# Nanobody design against a mycobacterial short chain dehydrogenase

A lysine, long and positively charged, stands at the start of an alanine-rich helix in the target, a short chain dehydrogenase from Mycobacteriaceae. The binder is a nanobody (VHH). All structures and outcomes here are model predictions, and none comes from an experiment.

Target sequence: MTSLQGKVVFITGAARGIGAEVARRLHNKGAKLVLTDLSKSELAVMGAELGGDDRLLTVVADVRDLPAMQAAAETAVERFGGIDVVVANAGIALRLRAEGRPAGVPAGVGRQFAG

Starting nanobody: QVQLQESGGGLVQAGGSLRLSCAASGNLFNILLMGWYRQAPGKERELVAGILSDGRTVYADSVKGRFTISRDNAKNTVYLQMNSLKPEDTAVYYCAVQMGTRGGPNISYFYWGQGTQVTVSS

Computed backbone of the complex, before any changes:
């Protein structure tokens, strides 16, 4: 069984469908999650399901709103110390840190976004 | 600072009923969900029931039809009516509030009460 203990995964489109299923599976493997979605109410439901510990942040945001997505990434870094993986389920691939580095990784460190 | 005070737990025989209350106080802002979680010895904490800010409710499959969540918005108090109790409902029940942040990104956090014991005997 592969443990994701200590890994921080940022998931877009996380409140329903495949994104929600990925969130549940990664949470079960010990990951810390940042879940984003447009739907406040569906994210609240996901938060309720997975919110039994300190490994979860939910952010209501449109993936096309780059300032909101950057702010979410900054909060994830503040709370969890970085972002290791981005799951771009909502179709905006990796525009986070388009200017050269992922949140929480100093300039000159290898990339954190697993493309 | 948020404080959550649960009450209404206790010992009850199988088939009986209990009503839990949770009053939320302090710096309450952007409440997204109020609800109840439970944790039995040696088990993970699990959602029992929640009520969203828009009034929609969610329930664990194991309690649907037996438990009813309700809220008094004026008092920021949530209630859990527990009917037809079974020994497997024995747990510490925790009130929880999910709140968004004041200003900045729309991030949410959970706040927890101290818990109230519910024991259902055969």
């Amino acid at each position: 069984m592969t443990s994701l203990q200590g890994k921080v995964v940022f998931i877009t489109g996380a409140a329903r469908g495949i994104g929600a299923e990925v969130a549940r599976r990664l949470h079960n493997k010990g990951a810390k999650l940042v879940l984003t979605d447009l739907s406040k109410s569906e994210l609240a439901v996901m938060g309720a399901e997975l919110g039994g510990d300190d490994r979860l942040l939910t952010v209501v945001a449109d993936v096309r709103d780059l300032p909101a997505m950057q702010a979410a990434a900054e909060t994830a870094v503040e709370r969890f110390g970085g972002i290791d993986v981005v799951v771009a389920n909502a179709g905006i691939a990796l525009r986070l840190r388009a200017e050269g580095r992922p949140a929480g990784v100093p300039a000159g460190v290898g990339r954190q976004f697993a493309g | 600072q948020v404080q959550l005070q649960e009450s209404g737990g206790g010992l009850v025989q199988a088939g009986g009923s209990l009503r839990l209350s949770c009053a939320a106080s302090g710096n309450l802002f952007n409440i997204l969900l109020m609800g109840w979680y439970r944790q039995a010895p040696g088990k993970e904490r699990e959602l029992v029931a929640g009520i969203l800010s828009d009034g929609r409710t969610v329930y664990a499959d194991s309690v649907k039809g037996r438990f009813t969540i309700s809220r008094d918005n004026a008092k920021n108090t949530v209630y859990l009516q527990m009917n037809s109790l079974k020994p497997e409902d024995t747990a510490v029940y925790y009130c929880a509030v999910q709140m968004g942040t004041r200003g900045g990104p729309n991030i949410s956090y959970f706040y927890w009460g101290q818990g109230t014991q519910v024991t259902v005997s055969s």

Residues are numbered sequentially along each chain, not by an antibody scheme. Each step mutates the baseline, the best design so far. The first baseline is the starting nanobody, which has no reliable pose on the target.

## 1. N106W and F110V

With N106W and F110V, predicted binding comes out weaker than for the baseline. The binder's CDR3 gains a bulky aromatic side chain at one position and loses one at another. Neither design docks convincingly, so no contact explains the drop. Both mutations are discarded.

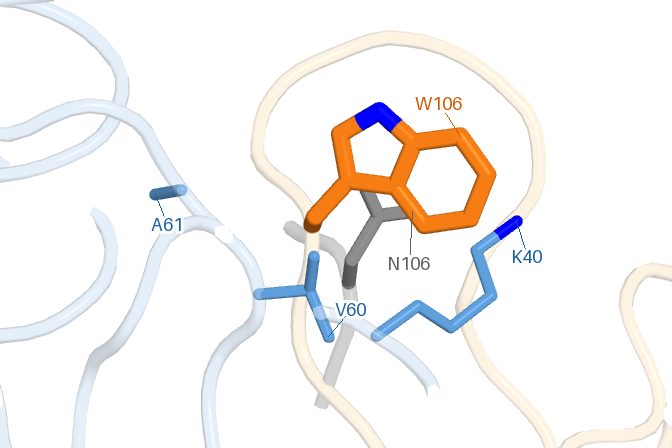
N106W near target Lys40, Val60 and Ala61, with the old side chain in gray, the new one in orange and target residues in blue. These views use one predicted model apiece and draw its polar contacts as dashes; the text counts only contacts that most of the models share.

## 2. D54T, Q98D and S108N

Together, D54T, Q98D and S108N seem not to matter for predicted binding. A negative charge leaves the binder's CDR2, another appears in CDR3, and a serine becomes a larger amide. The pose remains uncertain and the baseline stays.

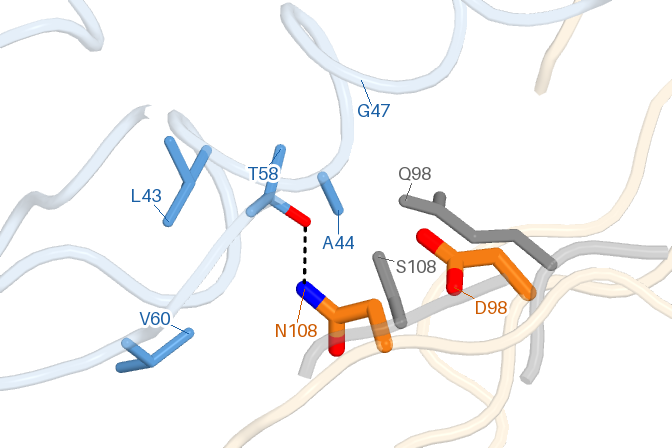
S108N and Q98D with target Leu43, Ala44, Gly47, Thr58 and Val60.

## 3. L52Q, P105F and I107Y

The L52Q, P105F, I107Y variant is predicted to bind the target worse. It makes a CDR2 leucine polar and adds aromatic rings to CDR3. With no dependable pose, the cause is unclear, and none of these is kept.

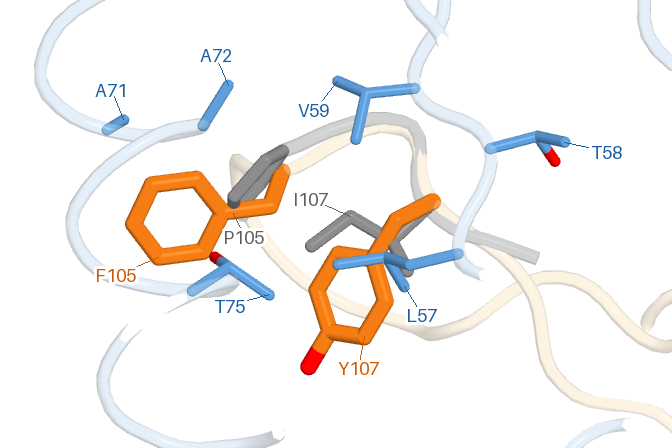
I107Y and P105F with target Leu57, Thr58, Val59, Ala71, Ala72 and Thr75.

## 4. R56K and P105W

When R56K and P105W are introduced, modelled binding declines. The CDR2 mutation preserves a positive charge, while the CDR3 mutation replaces a rigid proline with the largest side chain. The nanobody still finds no settled position, and the pair is dropped.

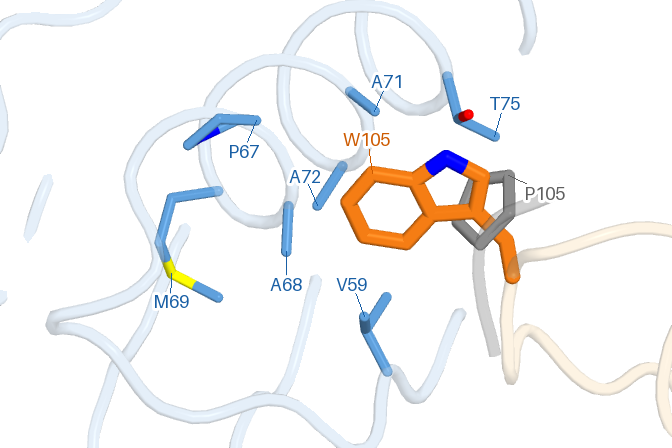
P105W with target Val59, Pro67, Ala68, Met69, Ala71, Ala72 and Thr75.

## 5. R56A

The R56A variant is computed to bind less strongly than the baseline. Alanine removes the charge and reach of this CDR2 residue. The arginine may be useful, though the uncertain poses cannot show how, and it stays.

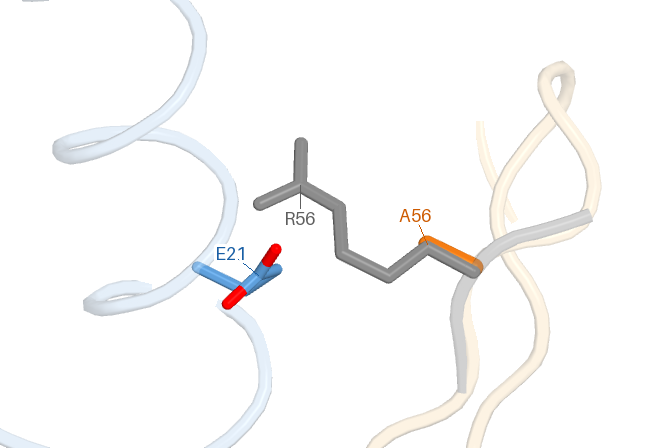
R56A near target Glu21, with the old binder laid onto the new pose.

## 6. D54Y and Y109I

The sequence containing D54Y and Y109I is expected to bind more loosely. CDR2 trades an acid for a ring, and CDR3 trades a ring for a branched aliphatic chain. Again there is no trustworthy interface to interpret, so the starting design remains the baseline.

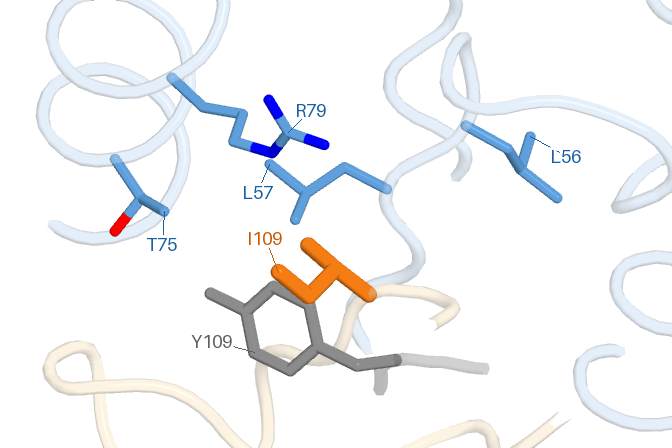
Y109I with target Leu56, Leu57, Thr75 and Arg79.

## 7. R102T and N106L

With R102T and N106L, predicted binding comes out far stronger than for the baseline. A well-defined pose now appears. The binder's Leu106, in CDR3, rests against target Lys40 and Val60 and forms a backbone-to-backbone hydrogen bond with Val60, as neighbouring strands do. Leucine plausibly suits both the valine and the hydrocarbon stem of the lysine.

The binder's Thr102 makes no lasting contact, but losing the arginine could still matter, so the credit cannot be divided. Both mutations enter the baseline.

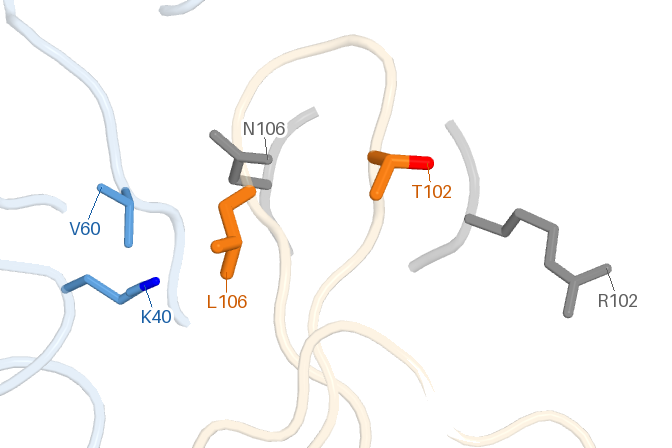
N106L and R102T with target Lys40 and Val60.

## 8. L106Q

L106Q seems to hurt predicted binding. The binder's glutamine keeps the backbone bond and packing with target Val60 but loses Lys40. A neutral amide apparently offers that lysine too little to replace the lost contact. Leucine stays.

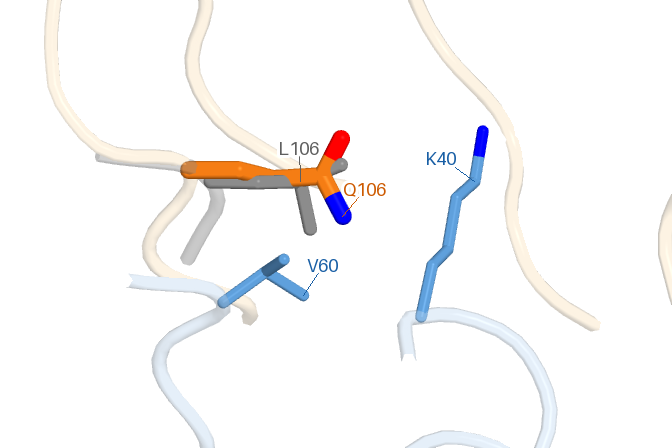
L106Q with target Lys40 and Val60.

## 9. L32V

The L32V variant is predicted to bind about equally. In the binder's CDR1, Leu32 only grazes target Lys40, whereas the shorter valine sits against Ala44, a turn along the helix. One modest nonpolar contact seems to stand in for another, and the baseline is unchanged.

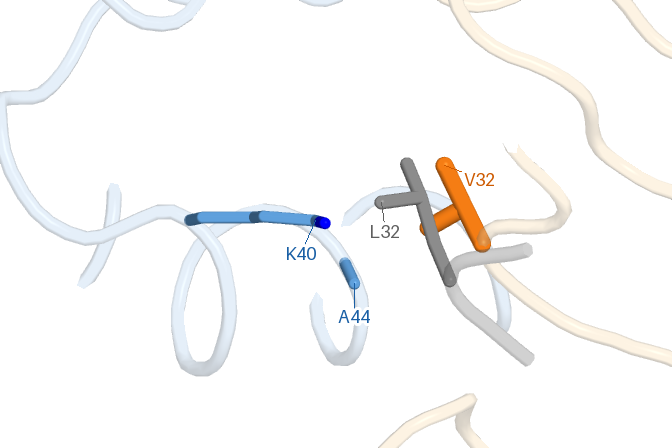
L32V with target Lys40 and Ala44.

## 10. L32G

When L32G is introduced, modelled binding declines. Without a side chain, binder position 32 merely brushes target Lys40 and Ala44.

The effects spread. The binder loses Tyr37's packing on target Ala48 and the hydrogen bonds from Arg45 to target Gly52 and from Ser108 to target Thr58. It gains hydrogen bonds from Tyr37 to target Gly47 and from Gln98 to target Thr58, while its Ile107 reaches target Ala71. This suggests a shifted, poorer fit, and the glycine is discarded.

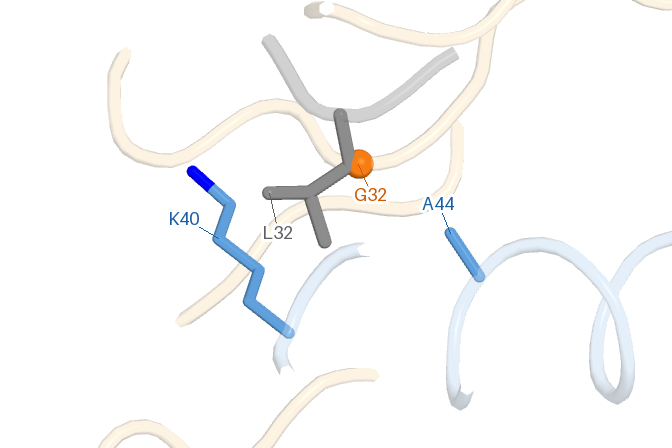
L32G with target Lys40 and Ala44.

## 11. P105G and S108I

The variant with P105G and S108I is computed to bind far less strongly than the baseline. Beforehand, the binder's Pro105 lies against Ala68 and Ala71 on another target helix, and its Ser108 hydrogen-bonds to target Thr58 through both backbone and side chain. Afterwards, no reliable pose remains. Loosening CDR3 while removing a hydroxyl may be too much at once, but neither mutation can be blamed alone. Both are dropped.

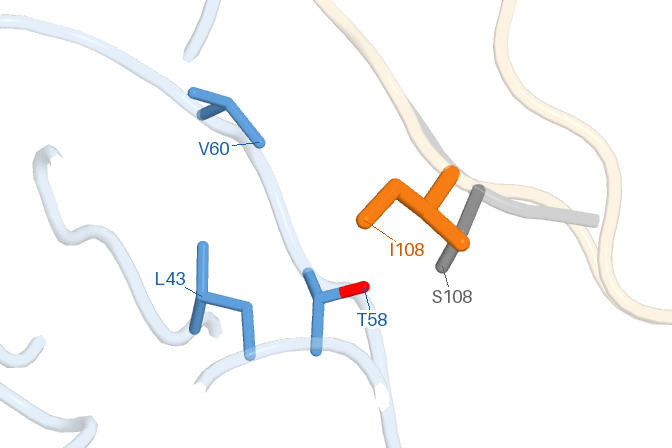
S108I with target Leu43, Thr58 and Val60.

## 12. L52V and P105G

The sequence containing L52V and P105G is expected to bind about as tightly as the baseline. In CDR2, the binder's Val52 retains target Ser41 but no longer reaches Val45. Its Gly105 gives up target Ala68 and Ala71 and only skims Val60.

New contacts may compensate: binder Leu47 meets target Glu49, and binder Gln98 hydrogen-bonds to the backbone of target Ala44. Glycine at 105 therefore does not always destroy the pose. The baseline stays.

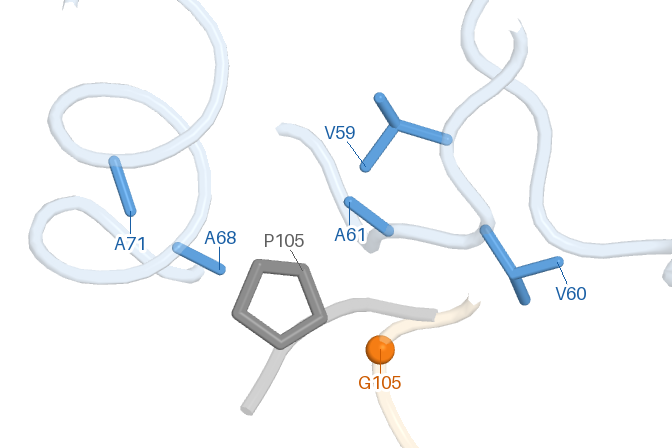
P105G with target Val59, Val60, Ala61, Ala68 and Ala71.

## 13. L32Y

With L32Y, predicted binding comes out weaker than for the baseline. The binder's tyrosine spans target Lys40, Ala44 and Val60, much more than leucine touches, but binder Leu106 loses its hold on Lys40. The ring may crowd that neighbour, or its hydroxyl may suit the patch poorly. Leu32 is retained.

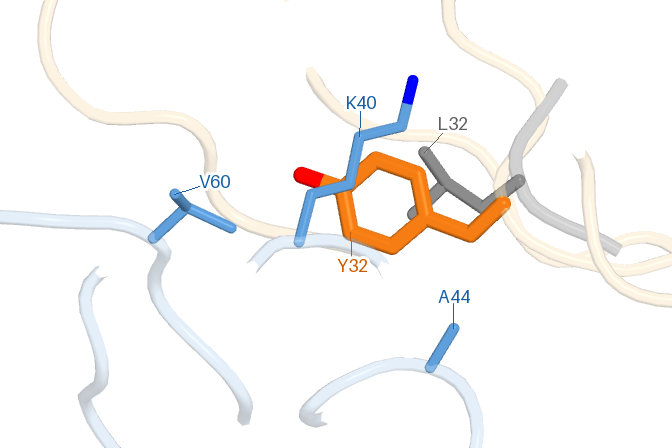
L32Y with target Lys40, Ala44 and Val60.

## 14. M34S

M34S seems to help predicted binding. Neither methionine nor serine at this CDR1 position makes steady contact with the target, so the effect is probably indirect, with the smaller residue letting its neighbours resettle.

The binder's Tyr37 moves from target Gly52 to Gly51, and its Phe110 from target Gly47 to Ala48. Binder Leu47 picks up target Glu49, while binder Arg45 loses its hydrogen bond to the target's Gly52 backbone. Ser34 joins the baseline.

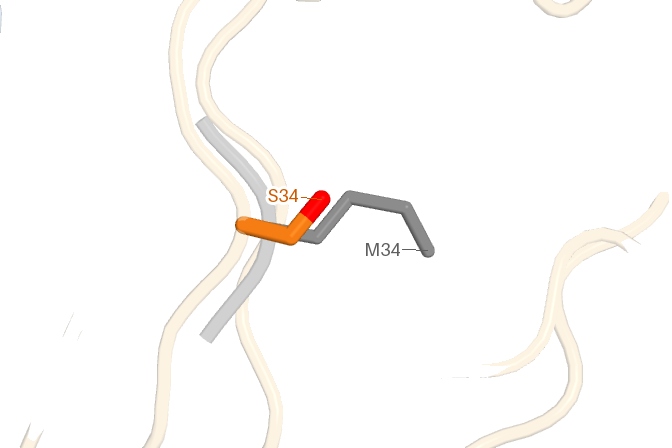
M34S, with no target residue close enough to be drawn.

## 15. L32M and S108G

The L32M, S108G variant is predicted to bind worse. The binder's Leu32 by now leans on target Lys40, and methionine extends that contact to Ala44. Binder Gly108 still hydrogen-bonds to target Thr58, but through its backbone alone.

Elsewhere, binder Leu33, Ile107 and Phe110 gain target Ala44, Leu57 and Gly47 respectively, while binder Leu47 loses target Glu49. Glycine's flexibility could outweigh the added packing, although the mutations are not separated. Neither is kept.

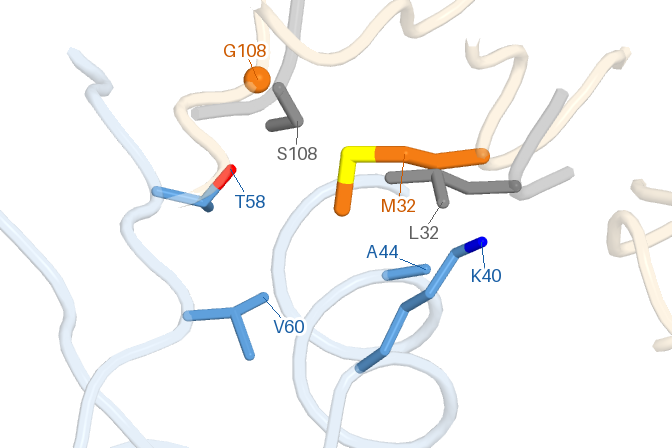
L32M and S108G with target Lys40, Ala44, Thr58 and Val60.

## 16. V58I and G104P

When V58I and G104P are introduced, modelled binding improves. The contacts say little about why. In CDR2, the binder's Ile58 touches target Val45 more lightly than valine does. In CDR3, its Pro104 just reaches target Asp65 and Ala68, where glycine has no steady contact. Proline may stiffen the loop in a useful shape, but that is an inference. Both mutations are carried forward.

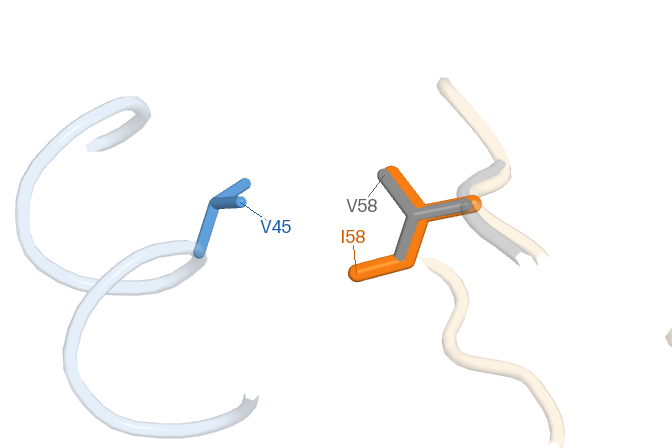
V58I with target Val45.

## 17. L32F, L106E and S108I

The variant with L32F, L106E and S108I is computed to bind more strongly than the baseline. The binder's Glu106 keeps leucine's packing on target Lys40 and Val60 and the backbone bond to Val60, and it adds a salt bridge to Lys40. Glutamate resembles the glutamine of step 8 in shape but carries a charge that complements the lysine.

Binder Phe32 extends from target Lys40 to Ala44 and Val60, covering the same residues as tyrosine without a hydroxyl. Binder Ile108 keeps the backbone bond to target Thr58 and replaces serine's side-chain bond with packing. Binder Phe110 loses target Ala48. The set becomes the baseline, with individual contributions unresolved.

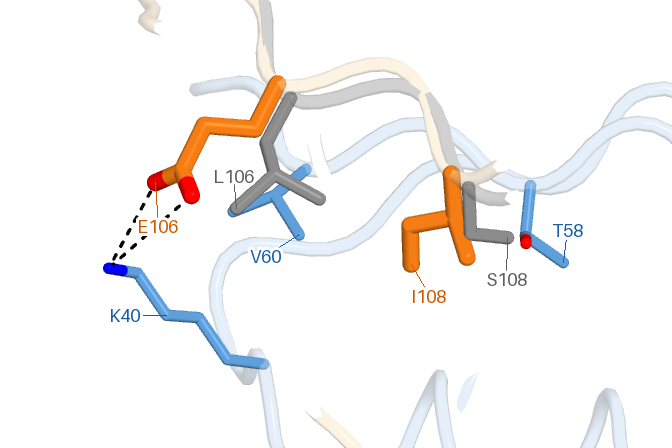
L106E and S108I with target Lys40, Thr58 and Val60.

## 18. I31V, E106L and I107V

The sequence containing I31V, E106L and I107V is expected to bind far more loosely. Binder position 31, in CDR1, has no steady contact either way. Binder Leu106 preserves the packing and backbone bond but cannot form the salt bridge with target Lys40. Binder Ile107 fits against target Val59 and Thr75, whereas valine only brushes these and Leu57 and Thr58.

The binder's Phe32 also loses target Val60, and its Pro105 loses target Val59 and Ala68, although its Ile108 gains target Leu43. The lost charge and looser CDR3 packing are both plausible causes. The baseline stays.

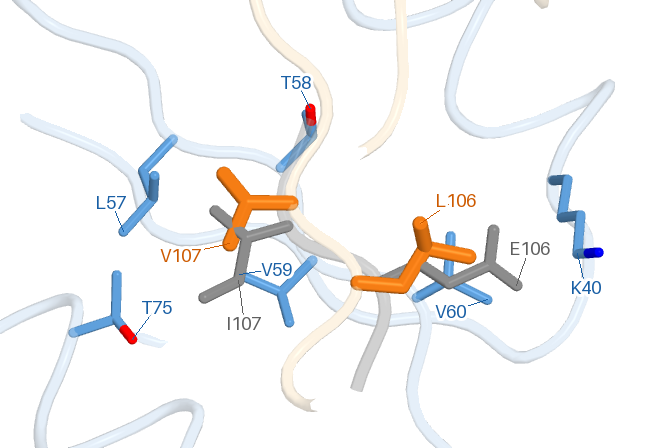
E106L and I107V with target Lys40, Leu57, Thr58, Val59, Val60 and Thr75.

## 19. E106L

With E106L alone, predicted binding comes out far weaker than for the baseline. The binder's leucine holds on to target Val60, backbone bond included, but both the salt bridge and the packing with Lys40 disappear. Binder Phe32 slips off target Ala44 and Val60, and binder Arg45 loses its hydrogen bond to target Gly51. Binder Ile108 gains target Val60.

This isolates the glutamate's importance in the present baseline and suggests that its charge pair also steadies the surrounding interface. Glu106 is retained.

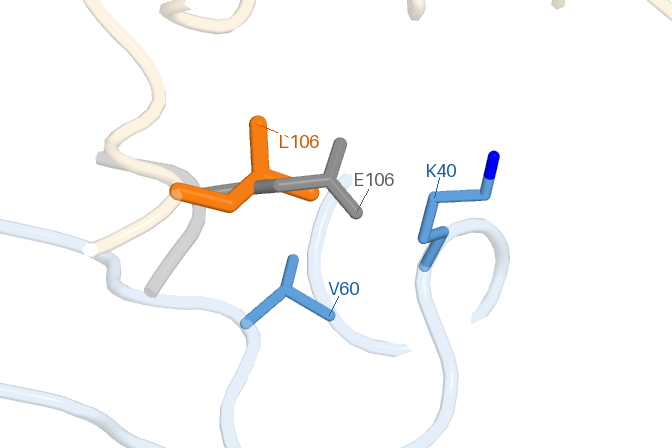
E106L with target Lys40 and Val60.

## The resulting design

The best design overall comes from step 17 and carries L32F, M34S, V58I, R102T, G104P, N106E and S108I. It has a confidently modelled interface and is predicted to bind far better than the start.

Final nanobody: QVQLQESGGGLVQAGGSLRLSCAASGNLFNIFLSGWYRQAPGKERELVAGILSDGRTIYADSVKGRFTISRDNAKNTVYLQMNSLKPEDTAVYYCAVQMGTTGPPEIIYFYWGQGTQVTVSS

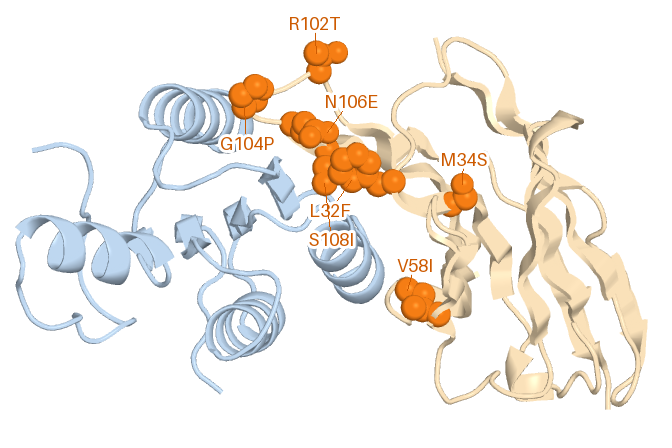
The whole final complex, with the target in pale blue, the binder in pale orange and side chains that differ from the start as orange spheres.

## What the target wants from a binder

The predictions favor a CDR3 that runs along the target's strand, with backbone bonds from binder positions 106 and 108 to target Val60 and Thr58. The clearest side-chain preference is glutamate at 106, paired with target Lys40. Around it, the binder uses nonpolar residues: Pro105 against target Val59, Ala68 and Ala71, Ile107 against target Val59 and Thr75, and Ile108 against target Thr58.

The target helix bearing Lys40 takes mostly hydrophobic cover. Binder Phe32 bridges target Lys40, Ala44 and Val60, while binder Leu33, Leu47, Leu52 and Ile58 line the helix. Binder Arg56 forms a salt bridge with target Glu42, and binder Gln98, Tyr37 and Arg45 hydrogen-bond to the target backbone at Ala44, Ala48 and Gly51 respectively. Binder Phe110 and Trp112 meet target Gly52 in the following loop. Most of these residues are not tested singly. Away from direct contact, serine is favored over methionine at binder position 34.

The predictions argue against a neutral residue at binder position 106, and against glycine or tyrosine at 32 in the setting tested. Combinations that shorten Ile107 or put glycine at 108 also fare poorly, though the blame is shared. Extra contact alone is a poor guide, since a larger side chain can touch more of the target while a neighbour loses its hold.